The target is the protein with UniProt accession O27280. Its site spans strands, loops and helical segments, and is largely acidic, with some basic and hydrophobic side chains among the carboxylates.

Target sequence: MDSMNVPEVLEIKRIVEESESVKTFIFSWDFRREVRPGQFVMVWDFRDEKPMSVSLIDPVRSEIGISIRRVGEFTDRVHGLSEGDLLGIRGPYGRGFELMGRDILLVGGGIGMAPLAALADEATARGMRVDALVAARTADELLFLDRLEAAGVNISTCTDDGSCGFKGFAHERLLTLEENHDMAAVCGPEPMMFQVMRILDERDVPAQLSLERYMKCAVGICGQCCLDDTGFRVCAEGPVFWSQELSRVREFGRYRRDPAGRRVPW

The binder is an antibody Fv, which starts as: VH: QVQLVQSGAEVKKPGSSVKVSCKASGGTFRSYGISWVRQAPGQGLEWMGRIIPRFGRANYAQKFQGRVTITADKSTSTAYMELSSLRSEDTAVYYCARDVQYEGHFDPWGQGTAVTVSS VL: DIQMTQSPSSLSASVGDRVTITCRASQSISSYLSWYQQKPGKAPKLLIYAASSLQSGVPSRFSGSGSGTDFTLTITSLQPEDFATYYCQQSDDTPRTFGQGTKVEIK

This is the structural model for those sequences.
């Protein structure tokens, strides 16, 4: 039996406050269970279980970090925990980002910067040049800026309200940036990712995008994370997809499904 | 680069209080904390507490709990440390320092504020 | 509280000498250890973080090593400007704590 499919109860070693609504929870981790940027874990609070992206991967210290935005009852309970409290973690699951070339563009919206922060650490450790476009509604919601700067990442920001950097949406800011990247990695609100993907495709920049869907089993059995048109299971074939894989998916960027499977506009 | 500039030296009587300021220049507060560290004459360094100015949360070393209050004003990029019920043992140089996120080391440091408590 | 014990408390050395300062934590702190240099009348200056990472702008003659409980700061060729007091500091747990310091004097 694969031990990754059973939650391991781990102690919260450290909590880092990233914003008013986002905390990173750091755990000791045995890296015989390899973790790649873009993979996710299922976090169990002994009542409910939700998928969360890994934002810190530190094999030297044997630590991982999981960044969680407070958005509902589950995440409210988790945000109420302290160092020394317990959480269950199973995984990692899914396909992570693949690095190529020497120059990478990261485009992240809100909590979508979490897996991209992990990727930035790996890319800079490989000696790649990393540019990041970090987007949020307000300056107070921009994530990981100090961490990315310390890693040597070249940062551009945009905010919907103009409180920091470019006033506007990520795809609007992207149009004003240099076009000389070997690849891009994109994670954030799906409408943002769709617009960014269209620009990157026009520029012939290979792009990988990380999707979010409702998940139950996380191992590809229950079908709850499937994409329309292709049947791809986000938990098994994703969550990271190449833009070419997503070009066949009508659903992407146009609508979503609630837990009951109903179409809901974005 | 961010620089931390502290208020000037103070002479205080026992039982009074002192409030030291620490202003960030060349930048604003972000997700980093501001820690306060003191050094009595001829002695080592002692951590007093910290605040994350963006969130307004402070925590303190137990030794100072109840006597120290650390606050911040985001609009002026200034942190403050107030120590009450002063004793002669509180004579020290008081430093502020940026508390680097995730790592928890201190860089940069303010220039220090000498506080002398004498009757 | 995690106690940090430095050794030696002081030492005398000549320009060009190799200098080694040790720091022991009362419990494992992984690699959450930093080293500072302090000259009289000045604020401490960060040299090494994460046990072995050299801070930007610090000369390469400074190096750090160790993990867990035992850590070492090494100066491979002492210069006149290195005469100072050196402190280790742990950041694994609250409160943050410092070693008592090591004074390096030129003979």
């Amino acid at each position: 039996m694969d031990s990754m499919n059973v939650p391991e109860v781990l102690e919260i070693k450290r909590i880092v406050e990233e914003s008013e609504s986002v905390k990173t929870f750091i755990f000791s981790w045995d890296f015989r269970r390899e973790v790649r940027p873009g993979q996710f874990v299922m976090v169990w609070d002994f009542r409910d279980e939700k998928p969360m992206s890994v934002s810190l991967i530190d094999p030297v210290r044997s630590e991982i970090g999981i960044s969680i935005r407070r958005v509902g009852e589950f995440t409210d309970r988790v945000h109420g925990l302290s160092e020394g409290d317990l959480l269950g973690i199973r995984g990692p699951y899914g396909r992570g980002f693949e690095l190529m070339g020497r120059d990478i563009l990261l485009v992240g919206g809100g909590i979508g910067m979490a897996p991209l922060a992990a990727l930035a650490d790996e890319a800079t450790a490989r000696g790649m040049r990393v540019d990041a476009l970090v987007a949020a509604r307000t300056a107070d919601e921009l994530l990981f800026l100090d961490r990315l700067e310390a890693a040597g990442v070249n940062i551009s920001t945009c905010t919907d309200d103009g409180s920091c950097g470019f006033k506007g949406f990520a795809h609007e800011r992207l149009l004003t940036l240099e076009e000389n990247h070997d690849m891009a990695a994109v994670c954030g609100p799906e409408p943002m990712m769709f617009q960014v993907m269209r620009i990157l495709d026009e520029r012939d920049v290979p792009a990988q995008l990380s999707l979010e869907r409702y998940m139950k089993c996380a191992v590809g059995i229950c079908g709850q994370c499937c994409l329309d048109d292709t049947g791809f299971r986000v938990c098994a074939e994703g969550p990271v997809f190449w833009s070419q894989e997503l070009s066949r998916v009508r659903e992407f960027g146009r609508y979503r499904r609630d837990p009951a499977g109903r179409r809901v506009p974005w | 680069q961010v620089q931390l500039v502290q208020s000037g030296a103070e002479v205080k009587k026992p039982g009074s209080s002192v409030k030291v300021s620490c202003k960030a220049s060349g930048g604003t507060f972000r997700s980093y904390g501001i820690s306060w560290v003191r050094q009595a004459p001829g002695q080592g360094l002692e951590w007093m507490g910290r605040i994350i100015p963006r969130f307004g949360r402070a925590n303190y070393a137990q030794k100072f709990q109840g006597r120290v209050t650390i606050t911040a004003d985001k609009s002026t990029s200034t942190a403050y440390m107030e120590l009450s019920s002063l004793r002669s043992e509180d004579t020290a140089v008081y430093y502020c320092a940026r508390d680097v996120q995730y790592e928890g080391h201190f860089d940069p440091w303010g220039q220090g504020t000498a506080v002398t408590v004498s009757s | 509280d995690i106690q940090m014990t430095q050794s030696p408390s002081s030492l005398s050395a000549s320009v060009g000498d190799r200098v080694t300062i040790t720091c022991r934590a009362s419990q494992s702190i992984s690699s959450y250890l930093s080293w500072y240099q302090q000259k009289p009348g000045k604020a401490p200056k960060l040299l090494i973080y994460a046990a072995s990472s050299l801070q930007s702008g610090v000369p390469s003659r400074f190096s750090g090593s160790g993990s867990g409980t035992d850590f070492t700061l090494t100066i491979t060729s002492l210069q006149p400007e290195d005469f100072a007091t050196y402190y280790c500091q742990q950041s694994d747990d609250t409160p943050r704590t410092f070693g008592q310091g090591t004074k390096v004097e030129i003979k």

Numbering is sequential along each chain and follows no antibody scheme. All structures and binding effects described here come from computation, and none has been measured.

At the start, heavy-chain R30 forms salt bridges with target D146 and E149, while CDR-H2 lies along target E17 to E20. Heavy-chain Y102 rests against target V16, I26, L56 and R147, and the light chain meets target K13, R61 and E63. Each variant is built on the best design so far, the incumbent, and compared with it.

## Variant 1: light-chain Y32E

The light-chain Y32E variant is predicted to be a far worse binder than the incumbent. The CDR-L1 tyrosine lies against target R61 and E63 and hydrogen-bonds to E63. With glutamate, the antibody cannot be placed reliably, so its new contacts are unknown. A likely explanation is that the mutation removes the ring's packing surface and brings a negative charge toward target E63. The starting design stays.

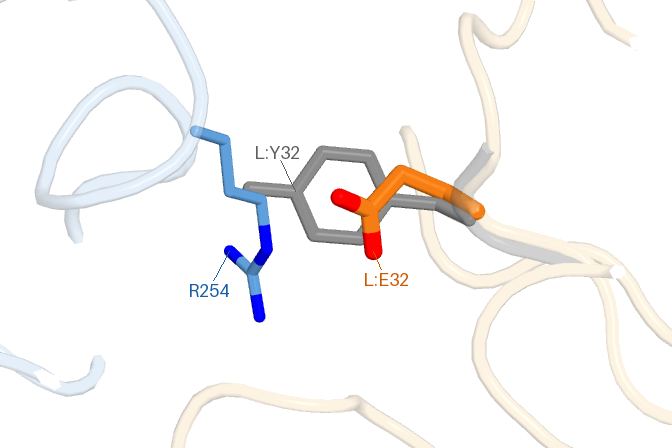
Light-chain Y32E is shown with target R254, the old binder overlaid on the new pose, with the old side chain gray, the new one orange and the target blue. Here and below, any dashes link polar atoms that lie close in one sampled model; a bond that most other predictions lack is treated as absent in the text.

## Variant 2: heavy-chain R57Y and V100D

With heavy-chain R57Y and V100D, the computed affinity holds about steady. In CDR-H2, tyrosine gives up the arginine's salt bridge to target E17, while position 100, in CDR-H3, makes no lasting contact before or after. Some CDR-H1 contacts with target D146 and E149 also disappear. These losses may be cheap, or the mutations may offset each other. Neither is kept.

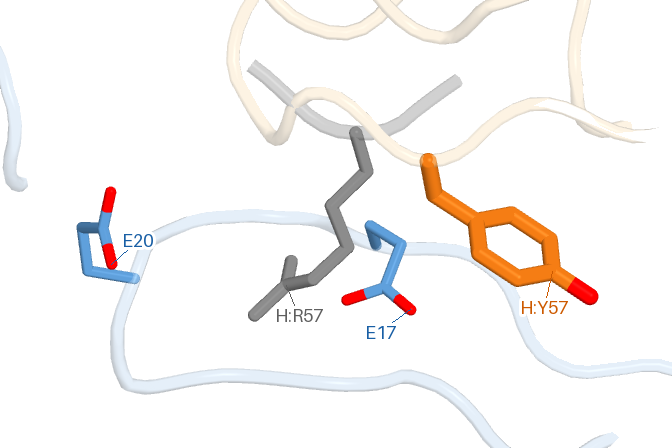
Heavy-chain R57Y is shown with target E17 and E20.

## Variant 3: heavy-chain Q101R

Heavy-chain Q101R is predicted to be roughly neutral for binding. This CDR-H3 residue keeps its hydrogen bond to the backbone of target E17 but exchanges contacts with target V16 and E18 for D146. Heavy-chain T28 gains contacts with target L145 and E149, while heavy-chain R30 loses its salt bridges. The added positive charge seems to redistribute contacts without net benefit, and glutamine stays.

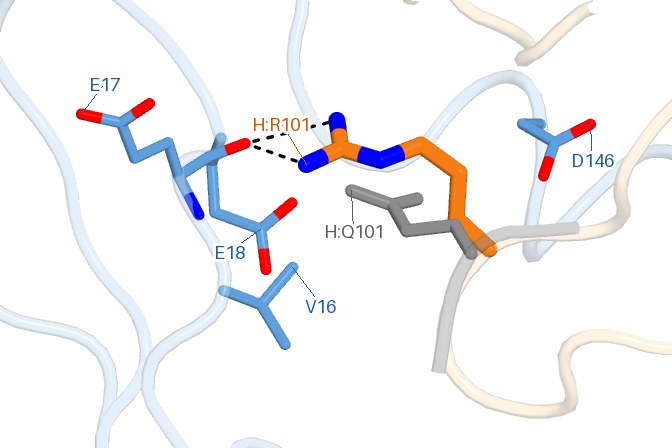
Heavy-chain Q101R is shown with target V16, E17, E18 and D146.

## Variant 4: heavy-chain V100A

Heavy-chain V100A, within CDR-H3, favors binding in the model. Neither valine nor alanine holds a contact with the target, and the only new feature is that heavy-chain R57 approaches the similarly charged target K23. The contacts therefore do not explain the gain. V100A enters the incumbent.

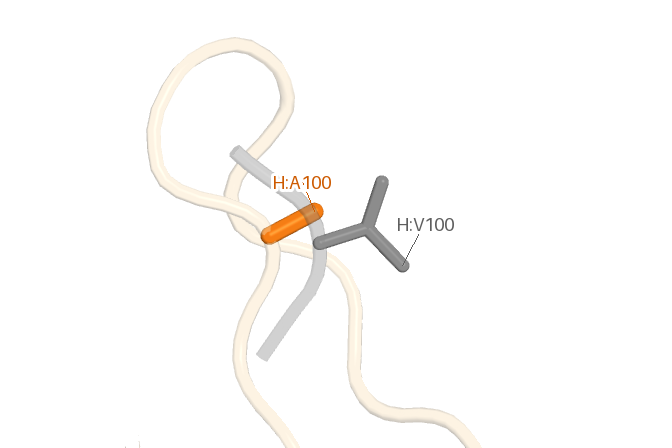
Heavy-chain V100A is shown, with no target residue near enough to draw.

## Variant 5: heavy-chain A100H

Modeling suggests that, upon heavy-chain A100H, the binder loses affinity. Where alanine stays clear of the target, histidine grazes target D146 and A150, and the antibody shifts. Heavy-chain R30 gains a salt bridge to target D140, but heavy-chain S31 loses its hydrogen bonds to target D146. The ring may be too bulky for the previous arrangement. Alanine stays.

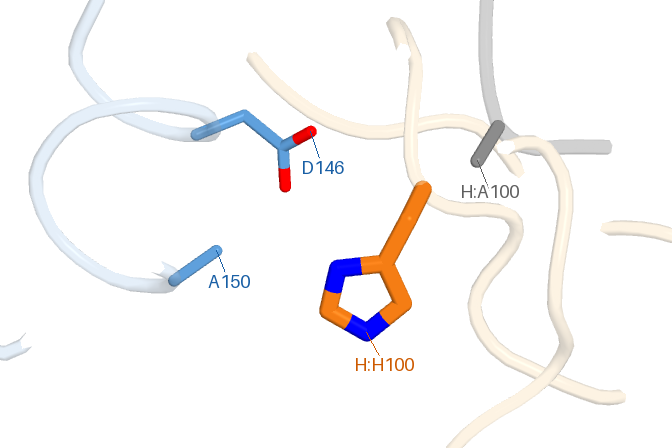
Heavy-chain A100H is shown with target D146 and A150.

## Variant 6: heavy-chain A100D, light-chain S30N and S31N

The variant combining heavy-chain A100D with light-chain S30N and S31N is predicted to be a better binder than the incumbent. Light-chain N30 settles against target R61, which serine only brushes. Light-chain N31 still hydrogen-bonds to that arginine, though no longer through its own backbone. The aspartate, like alanine, has no persistent target contact.

The longer amide side chains plausibly fit target R61 better, but this variant cannot apportion the credit. All three mutations are carried forward.

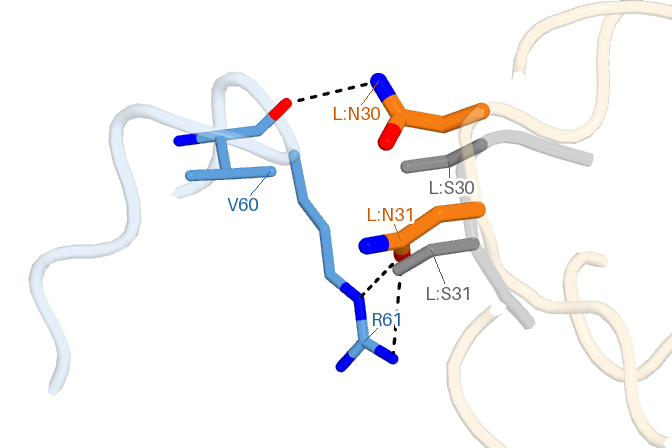
Light-chain S31N and S30N are shown with target V60 and R61.

## Variant 7: light-chain N30S, N31S and Y32W

With light-chain N30S, N31S and Y32W, the predicted affinity declines sharply. The restored serines scarcely reach target R61. Tryptophan still lies against target R14, R61 and E63, but lacks the hydrogen bonds that the incumbent's tyrosine makes to R14 and E63. This suggests that aromatic packing alone is insufficient here, although the serines may share the blame. The incumbent stands.

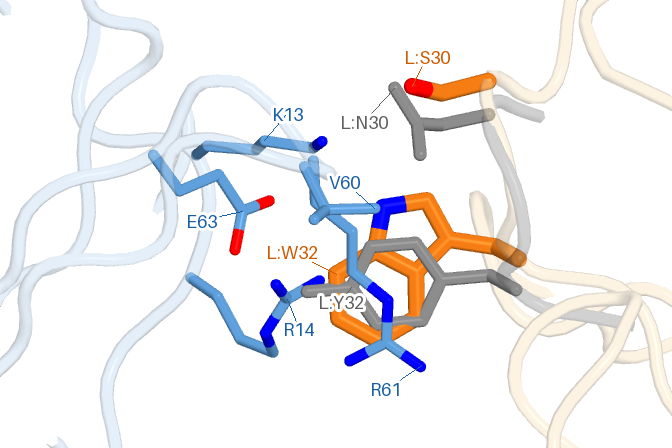
Light-chain Y32W and N30S are shown with target K13, R14, V60, R61 and E63.

## Variant 8: heavy-chain T28S, light-chain N30S and N31S

Applied together, heavy-chain T28S and light-chain N30S and N31S are predicted to be slightly detrimental. Heavy-chain position 28 has no stable contact in either form. Light-chain S31 hydrogen-bonds to target R61, but light-chain S30 loses most of the asparagine's packing there, which may account for the small cost.

The same serines appear in variant 7, so the much larger loss there probably owes most to light-chain Y32W. Nothing is carried forward.

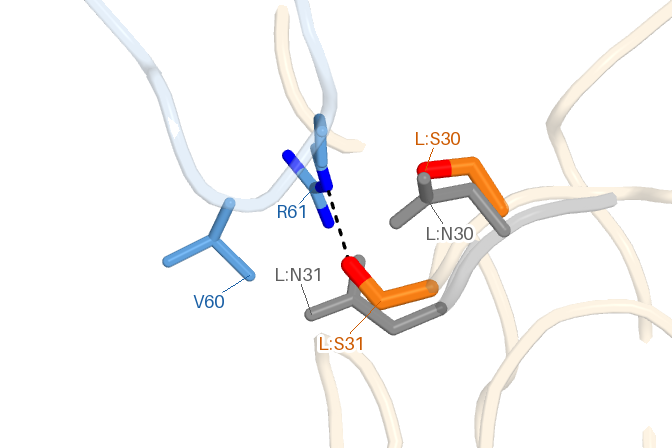
Light-chain N31S and N30S are shown with target V60 and R61.

## Variant 9: heavy-chain R30W, light-chain Y32E and D92E

Heavy-chain R30W with light-chain Y32E and D92E strongly disfavors binding in the model. No trustworthy pose emerges, so only the old contacts can guide us. Tryptophan cannot reproduce the arginine's salt bridges to target D146 and E149. Light-chain D92 pairs with target K13 near target E63, and glutamate keeps that charge with a longer reach.

Light-chain Y32E is very costly alone in variant 1 and could suffice to explain this result, so the other mutations cannot be judged. All are dropped.

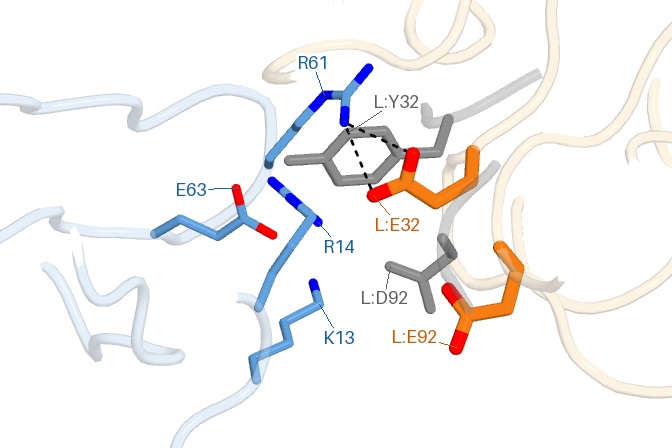
Light-chain Y32E and D92E are shown with target K13, R14, R61 and E63.

## Variant 10: heavy-chain Y32K, F55N and Y102G, light-chain N31E

Upon heavy-chain Y32K, F55N and Y102G plus light-chain N31E, the binder is expected to lose much of its affinity. Its placement is too uncertain to assign contacts. In the incumbent, heavy-chain Y32 leans on target D146, heavy-chain F55 covers target E17, S19 and E20, and light-chain N31 hydrogen-bonds to target R61. Heavy-chain Y102 combines hydrophobic packing with hydrogen bonds to target E18 and R147, a role glycine cannot fill.

Removing so much aromatic surface is a plausible cause, but no single mutation is isolated. The incumbent is unchanged.

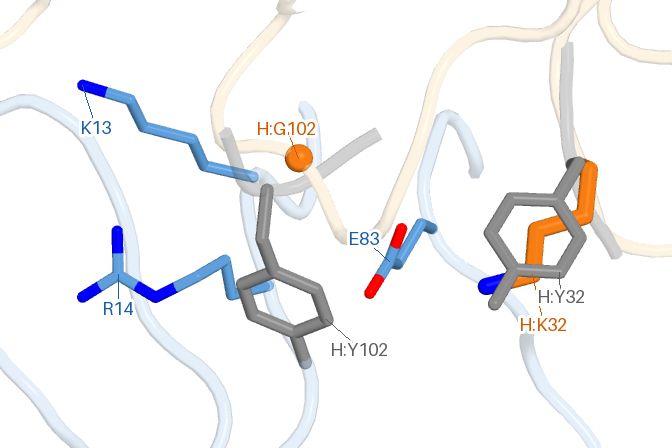
Heavy-chain Y102G and Y32K are shown with target K13, R14 and E83, the old binder overlaid on the new pose.

## Variant 11: heavy-chain D100Y, light-chain N30S and N31S

The variant with heavy-chain D100Y and light-chain N30S and N31S is computed to be a far worse binder than the incumbent. Unlike aspartate, tyrosine presses against target A150. Heavy-chain R30 leaves target D146 and E149 and pairs with target D140.

The serines behave as in variant 8, where the loss is slight, which points to the tyrosine. As with histidine in variant 5, a ring at heavy-chain position 100 appears to disturb CDR-H1, so a new contact need not be a gain. None of these mutations is kept.

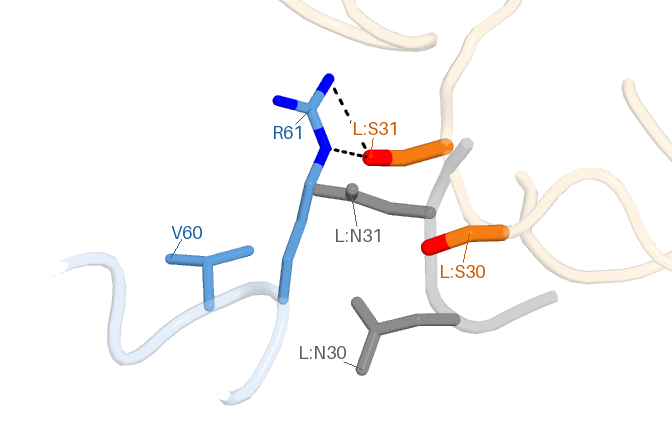
Light-chain N31S and N30S are shown with target V60 and R61.

## Variant 12: heavy-chain S31T, F55T, N59R and H105N, light-chain D93E

With heavy-chain S31T, F55T, N59R and H105N and light-chain D93E, the predicted affinity improves slightly. Heavy-chain T31 preserves the serine's hydrogen bonds to target D146 and adds packing against target E18. Heavy-chain T55 covers less of the target than phenylalanine but hydrogen-bonds to target E17. Heavy-chain R59 forms a salt bridge with target E83, where asparagine has no regular partner.

The other two positions stay out of lasting contact. The added polar interactions suit an acidic surface, though none can be credited individually. All five mutations join the incumbent.

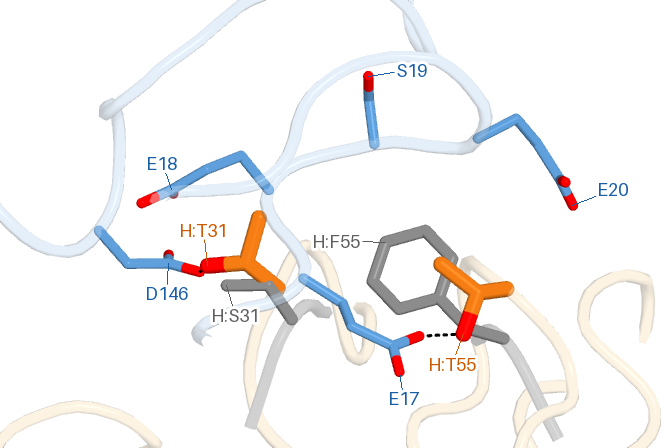
Heavy-chain F55T and S31T are shown with target E17, E18, S19, E20 and D146.

## Variant 13: heavy-chain P108Y, light-chain E93D

Heavy-chain P108Y with light-chain E93D is predicted to be about neutral for binding. Neither position, in CDR-H3 and CDR-L3 respectively, engages the target consistently before or after. Heavy-chain R54 loses contact with target D140 and heavy-chain R57 nears target R70, apparently at little net cost. The incumbent is retained.

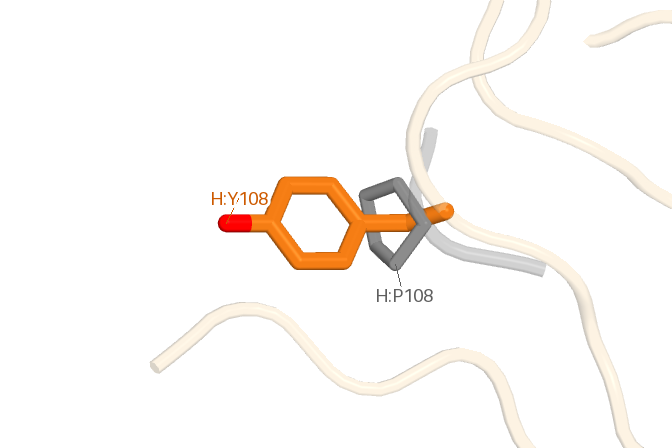
Heavy-chain P108Y is shown, with no target residue near enough to draw.

## Variant 14: heavy-chain F29H, R54K and T55E

Together, heavy-chain F29H, R54K and T55E disfavor binding in the model. Heavy-chain R54 hydrogen-bonds to the backbones of target E18, D140 and L142. Lysine, lacking the branched guanidinium group, makes only a salt bridge to target D140. Heavy-chain E55 replaces a hydrogen bond to target E17 with a close approach of like charges.

Heavy-chain position 29 loses its faint contact with target D146, and heavy-chain R30 loses its salt bridges to target D146 and E149. Any of these changes could contribute, and the mutations are discarded.

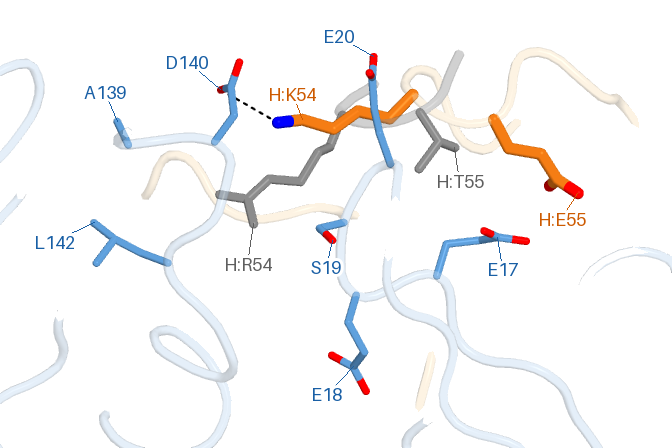
Heavy-chain R54K and T55E are shown with target E17 to E20, A139, D140 and L142.

## The resulting design and its interface

The best design overall is variant 12, predicted to bind far better than the start. It carries heavy-chain S31T, F55T, N59R, V100D and H105N, and light-chain S30N, S31N and D93E.

Final sequence: VH: QVQLVQSGAEVKKPGSSVKVSCKASGGTFRTYGISWVRQAPGQGLEWMGRIIPRTGRARYAQKFQGRVTITADKSTSTAYMELSSLRSEDTAVYYCARDDQYEGNFDPWGQGTAVTVSS VL: DIQMTQSPSSLSASVGDRVTITCRASQSINNYLSWYQQKPGKAPKLLIYAASSLQSGVPSRFSGSGSGTDFTLTITSLQPEDFATYYCQQSDETPRTFGQGTKVEIK

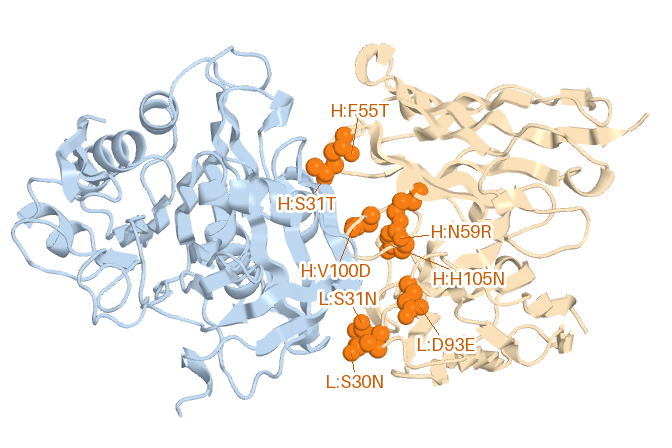
The final complex is shown with the target pale blue, the binder pale orange and the side chains that differ from the start as orange spheres.

Against the acidic part of this site, the predictions favor arginines and small hydrogen-bond donors. Heavy-chain R30 and T31 engage target D146, heavy-chain R54 binds target backbone, heavy-chain T55 meets target E17, and heavy-chain R59 pairs with target E83. Heavy-chain Y102 supplies a ring for the hydrophobic patch at target V16, I26 and L56 while hydrogen-bonding nearby. Heavy-chain R57 and Q101 appear more tolerant of change.

On the light chain, the predictions most clearly favor Y32, which both packs against and hydrogen-bonds to target R14 and E63. Light-chain N30 and N31 seem modestly preferable to serines beside target R61, and light-chain D92 provides an acid for target K13.

The predictions argue against glutamate, and probably tryptophan, at light-chain position 32. They also discourage stripping several interface aromatics at once and, less certainly, placing an acid beside target E17. At heavy-chain position 100, they favor avoiding rings and using a small residue, alanine or aspartate, that stays clear of the target.